# Shaping a minibinder against an acylphosphatase

Our target was an acylphosphatase, a small enzyme that hydrolyzes acyl phosphates, from an unclassified member of Candidatus Omnitrophota. The site of interest spanned two of its helices and the loops beside them.

The target sequence: MRCLHIYFSGRVQGVGFRYTSRYLASKYNLSGWVKNLPDGRVELLIQGEEKVIEDFLRDLNEEFKGYIMDTQIENVSIDKSLNGFYIKF

The starting minibinder, 93 residues long: MSKEEKRLRRAIRRIARLLKGRSKEAKQFLRRLRRLVERGELRRAKLLILAFLFHARERGELPSPSSKGKEPFDPSVGVLSAREFREILEDVR

Modelled complex:
Amino acid sequence: MRCLHIYFSGRVQGVGFRYTSRYLASKYNLSGWVKNLPDGRVELLIQGEEKVIEDFLRDLNEEFKGYIMDTQIENVSIDKSLNGFYIKF
Amino acid sequence: MSKEEKRLRRAIRRIARLLKGRSKEAKQFLRRLRRLVERGELRRAKLLILAFLFHARERGELPSPSSKGKEPFDPSVGVLSAREFREILEDVR
């Protein structure tokens, strides 16, 4: 069980990134949220089994190949209050 | 033009009608969908449409009712009828 805090840079807003993240996270039964930042980045918190998170990230990166220019990943403490995956505003 | 491409273009036209009165974000989303089909990236286009349908089926996930200012546009425009959902889904299968 891991929790990753991720920032995506590039052409990641207005391209369906948040909706695809939610779709994939729900498919993999992962918890967390995704948010557009005012500076043009997308912020993502994803929690679950490490191998499942890796599959989620592989799929997300494949779907937005050519749009994601940089990805910053940070391990953070497990948040037991997370339930499901949603778009945060 | 292939049958698959024709179906996806029809699905995109249906989505465009659902996003009537479009924000800048909705226009950008539709532009990406069209470009994916134009470039022959049909798998990506299908997945993006499925992601839209999943989001829209959850009854138009609106910003929190406690918001008092303008809300950022969400491409989901509220309730998607069962008929509209099925029509788009059939085009992407």

At the outset, binder helix 2 lay against the target's G14–V15–G16 loop. Helix 3 crossed the target's Y19, R22 and Y23 and reached its acidic pair, E62 and E63.

All the structures and effects here came from computer models, and none was checked in the laboratory. Each step mutated the best design so far, which we will call the reference, and was judged against it.

## Step 1: E58I

We began on helix 3, where E58 formed a salt bridge with the target's R22. With isoleucine there, the design ranked about the same, and the reference stayed. I58 rested against R22, so nonpolar contact may have made up for the charge pair, or the pair may have mattered little.

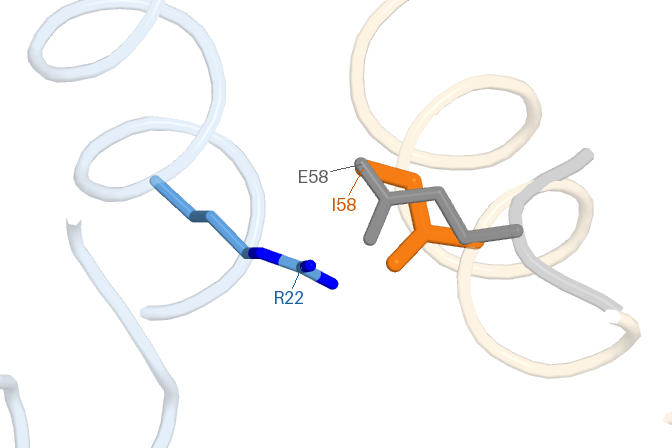
E58I beside the target's R22, with the old side chain gray, the new one orange and the target's residues blue. Only one of the repeated predictions is pictured each time, with dashes for its possible hydrogen bonds; the text counts only contacts that most of the models share.

## Step 2: F54A

One turn away, F54 lay across the target's R22, Y23 and S26. Cutting it back to alanine left predicted affinity essentially unchanged. A54 only grazed Y23, which suggested that the large ring was dispensable.

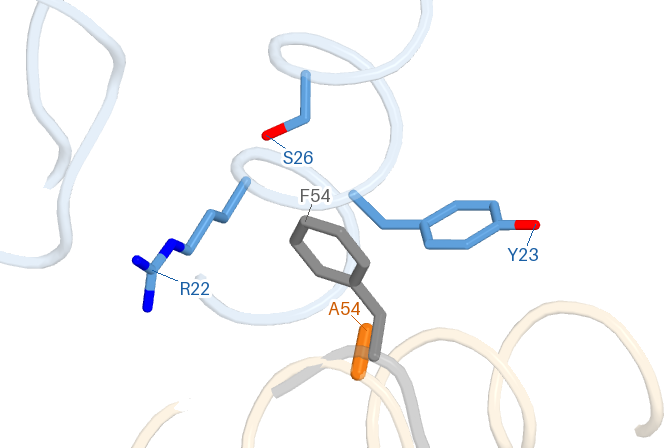
F54A with the target's R22, Y23 and S26.

## Step 3: F54H

The same phenylalanine, covering the same patch, next became histidine. The ranking hardly moved. H54 leaned on the target's Y23 and hydrogen-bonded to its S26, apparently an even trade at a tolerant position.

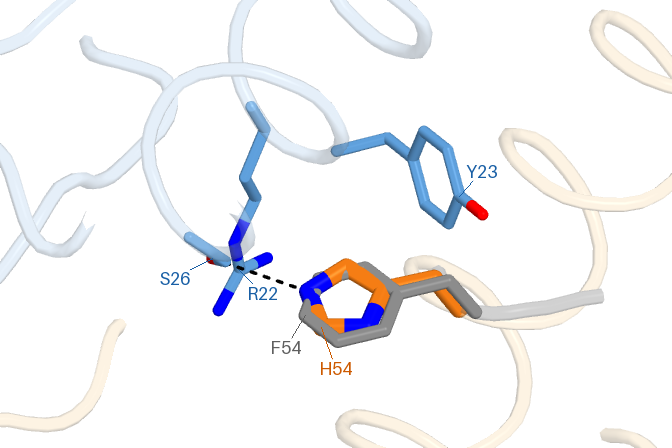
F54H with the target's R22, Y23 and S26.

## Step 4: E58K and E61K

Binder E58 and the loop residue E61, both paired with the target's R22, had their charges reversed. This was expected neither to help nor to hurt. K58 scarcely reached R22 and K61 had no lasting contact, while binder H55 met the target's I87. Those salt bridges probably contributed little, as is common near solvent.

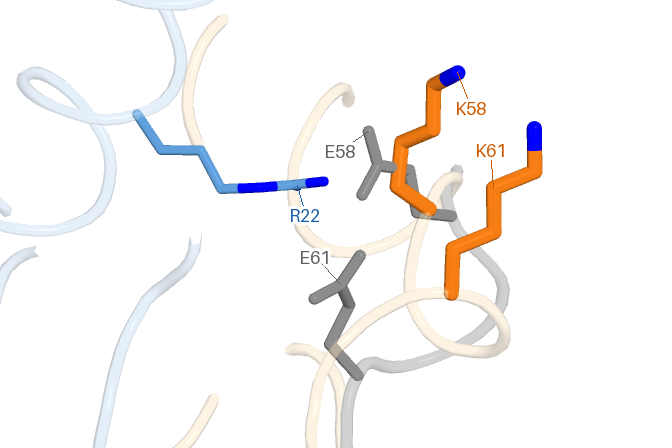
E58K and E61K near the target's R22.

## Step 5: Q28S

On helix 2, Q28 only brushed the target's Q13 and G14. Serine was predicted to stabilize the complex, and this design became the reference. S28 hydrogen-bonded to the backbone of G14, probably because its short side chain held a hydroxyl at a suitable distance from the loop.

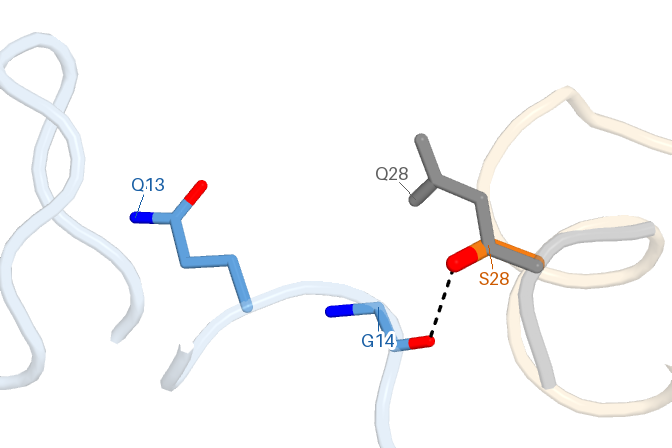
Q28S beside the target's Q13 and G14.

## Step 6: D74I

In the binder's long loop, D74 touched the target's Y19 and hydrogen-bonded to it. The isoleucine variant was expected to be a weaker binder and was dropped. I74 kept no steady hold on the target, and a new contact between binder H55 and target I87 apparently could not replace the polar link.

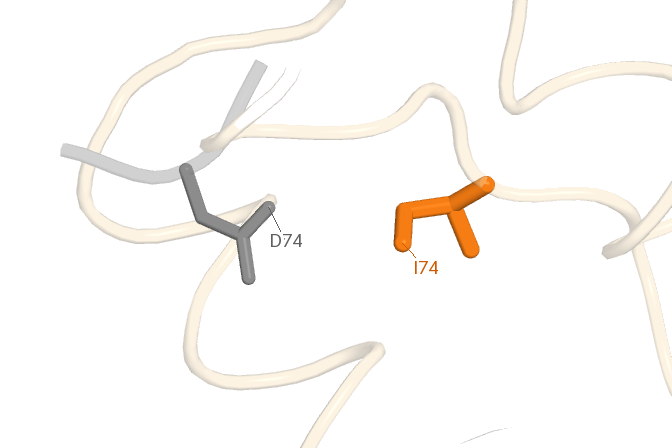
D74I, with the old binder laid onto the new pose and no target residue close enough to draw.

## Step 7: S28N and R43Q

Binder S28 bonded to the target's G14 backbone, while R43 on helix 3 formed salt bridges with the target's E62 and E63. With both changed to amides, the design ranked lower. N28 barely reached G14 and Q43 lost steady contact, although other contacts appeared, including a salt bridge from binder R32 to E63. Either loss could have been responsible.

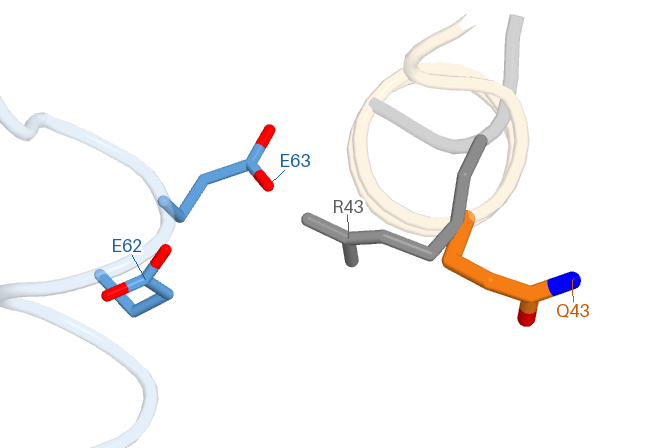
R43Q with the target's E62 and E63.

## Step 8: R32M

R32 on helix 2 hydrogen-bonded to the target's Y67 and to the backbone of V15 and E63, and it lay against V15, F64 and Y67. Methionine was predicted to destabilize the complex severely. M32 settled onto the target's G14, V15, G16 and Y19, the binder shifted, and its S28 and F29 lost their hydrogen bonds to G14. Perhaps the nonpolar side chain favored a different patch and drew the helix out of place.

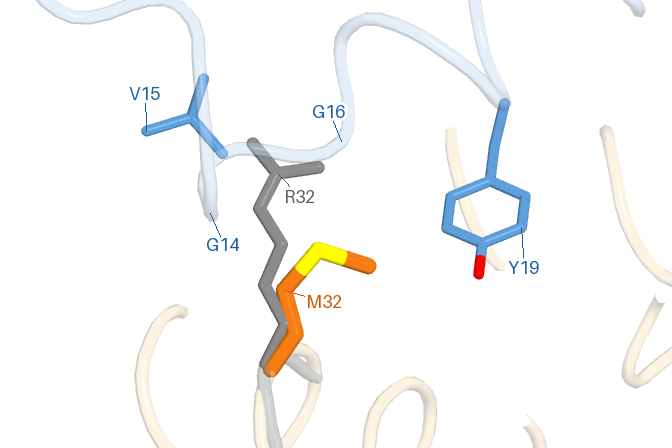
R32M with the target's G14, V15, G16 and Y19, the old binder laid onto the new pose.

## Step 9: R43H

Here R43, the partner of the target's E62 and E63, was mutated alone. Histidine was expected to reduce affinity sharply. H43 made no consistent contact, probably because it was too short and too weakly charged to engage the acidic pair.

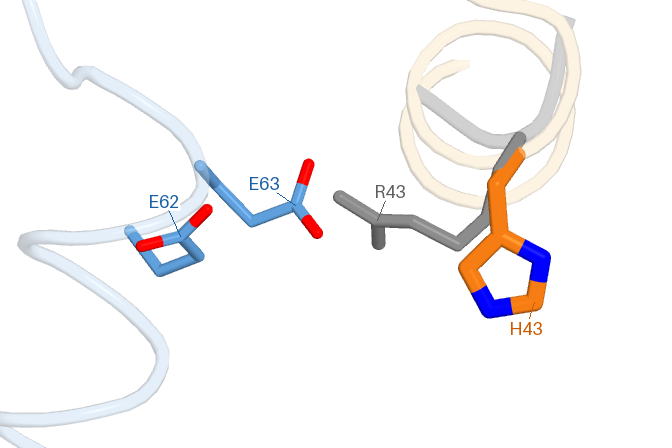
R43H with the target's E62 and E63.

## Step 10: F52S and F54L

On helix 3, F52 just grazed the target's Y19, while F54 covered its R22, Y23 and S26. The double mutant ranked far lower. It could not be placed on the target with confidence, so there were no contacts to interpret. The earlier tolerance at position 54 cast suspicion on F52S, but this step did not isolate it.

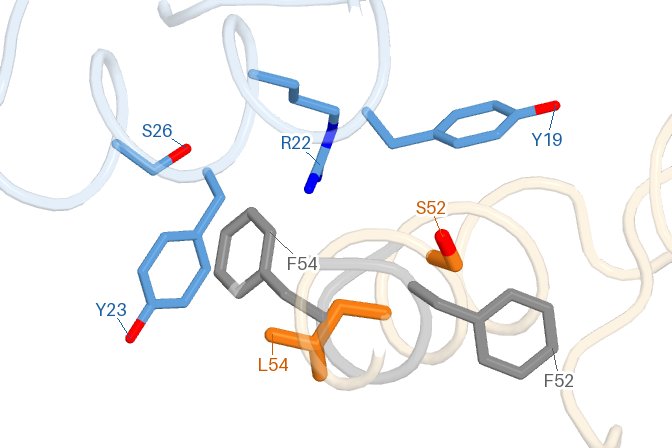
F52S and F54L with the target's Y19, R22, Y23 and S26.

## Step 11: F54M and D74F

F54 changed again, now together with D74, the binder's loop link to the target's Y19. The result was expected to be a much weaker binder. M54 kept the old ring's partners, and F74 touched Y19 without a hydrogen bond. Binder R43 also lost its bridge to target E62, and binder H55 its bond to target R22. Losing the aspartate was a plausible cause, given step 6, though methionine may have contributed.

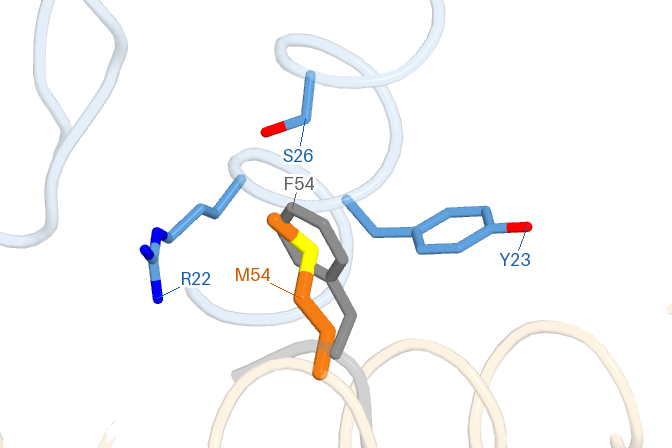
F54M with the target's R22, Y23 and S26.

## Step 12: E25F

E25 on helix 2 formed a salt bridge with the target's R18. Phenylalanine in its place was expected to hurt badly. The ring lay on the target's G14 and Y19, and binder R43 lost its bridge to target E62. Unlike the charge pairs tested at R22, the one at R18 seemed hard to replace.

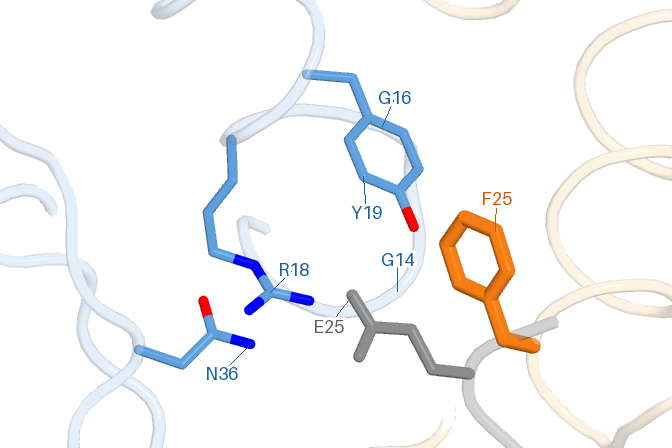
E25F with the target's G14, G16, R18, Y19 and N36.

## Step 13: R32H

We returned to R32, with its hydrogen bonds to the target's V15, E63 and Y67. Histidine was expected to enhance affinity, and it joined S28 in the new reference. H32 nestled against V15 and Y67, and binder R39 gained a hydrogen bond to Y67, while binder R43 gave up target E62. A compact polar ring may have fitted here without the shift seen with methionine.

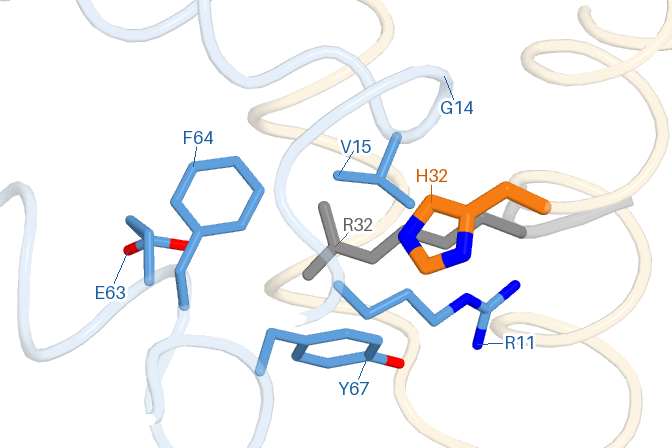
R32H with the target's R11, G14, V15, E63, F64 and Y67.

## Step 14: L36Y

A turn along helix 2, L36 made only glancing contact with the target's Y67. Tyrosine was predicted to destabilize the complex. Y36 did sit against Y67, so the contacts alone did not explain the loss.

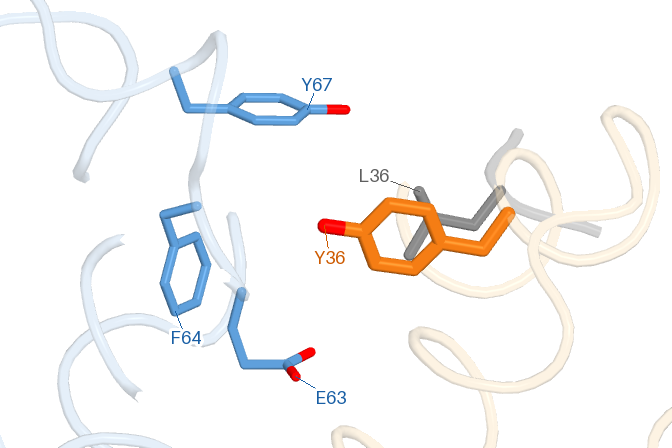
L36Y with the target's E63, F64 and Y67.

## Step 15: A26N and L50K

Binder A26 on helix 2 had no regular target contact, and L50 on helix 3 merely brushed the target's Y23. The double mutant ranked higher and became the reference. Neither new side chain added a contact, but binder E71 now rested on the target's Y86. The benefit may have been indirect, and it could not be assigned to either mutation.

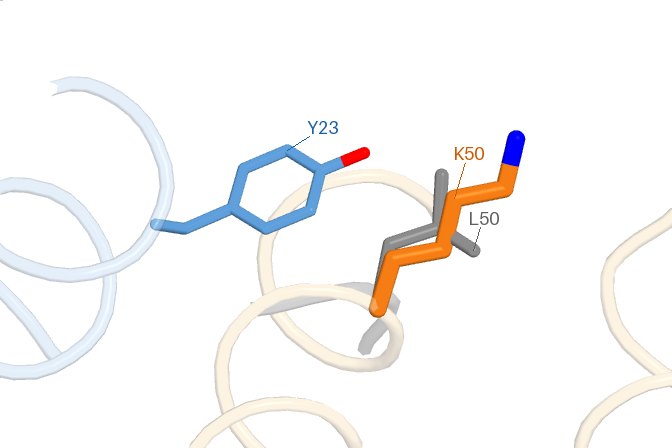
L50K beside the target's Y23.

## Step 16: L18G

On binder helix 1, L18 had no sustained contact with the target. Glycine left predicted affinity about where it was and was not kept. G18 made no steady contact either. Elsewhere, binder H55 gained target I87 as binder E71 lost target Y86, possibly an even exchange.

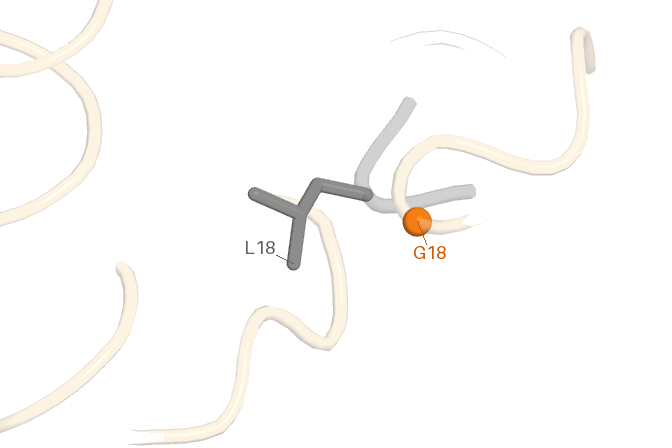
L18G, with no target residue close enough to draw.

## Step 17: F52T

In this reference, binder F52 sat against the target's Y19. Threonine was expected to reduce affinity. T52 hardly reached Y19, and binder S28, E71 and P72 lost packing against the target's G14, Y86 and F89, respectively. The ring probably helped seat the wider interface, which would also fit step 10.

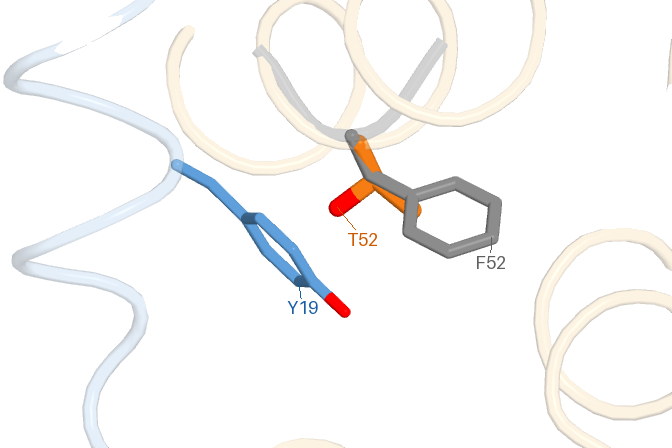
F52T beside the target's Y19.

## Step 18: K70P

K70, in the binder's long loop, had no stable partner on the target. The proline variant ranked level with the reference and was not adopted. P70 found no partner either, so the loop seemed to tolerate a stiffer residue without gaining from it.

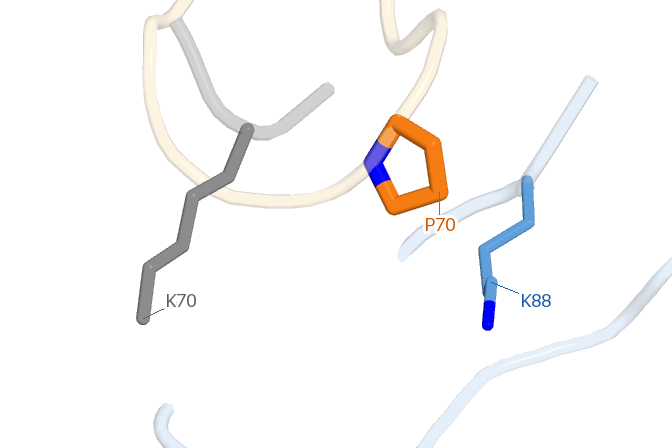
K70P near the target's K88, with the old binder laid onto the new pose.

## A26N, Q28S, R32H and L50K together

The best design was the one from step 15. It carried these four mutations and ranked far higher than the start, with a confidently predicted interface.

Its sequence: MSKEEKRLRRAIRRIARLLKGRSKENKSFLRHLRRLVERGELRRAKLLIKAFLFHARERGELPSPSSKGKEPFDPSVGVLSAREFREILEDVR

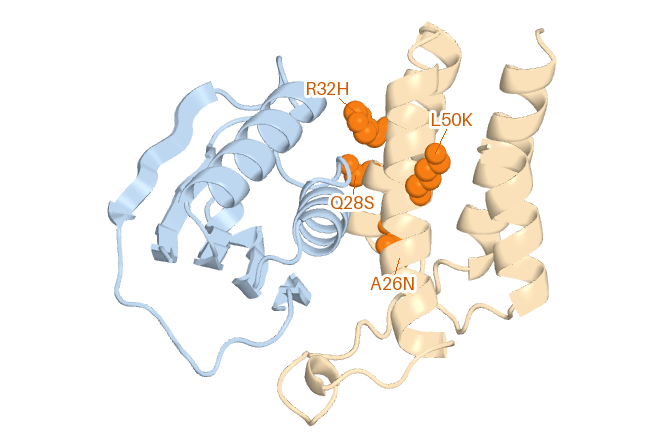
The final complex, with the target pale blue, the binder pale orange and the side chains that differ from the start as orange spheres.

So what did this target want from a binder? On helix 2, the predictions favored glutamate at 25 facing the target's R18, a small hydrogen-bonding serine at 28 joining the backbone of F29 against the target's G14, and a compact histidine at 32 on the target's V15 and Y67. On helix 3, they favored a long, positive arginine at 43 for the target's E63 and an aromatic ring at 52 for its Y19. Aspartate was preferred at loop position 74, although in the final model it lay against the target's F89. N26 and K50 were supported only as a pair.

Binder positions 54, 58 and 61 appeared forgiving despite their contacts. The predictions argued against the hydrophobic replacements tried at 25, 32 and 74, against a shorter, neutral residue at 43 or a small polar one at 52, and against a bulky tyrosine at 36.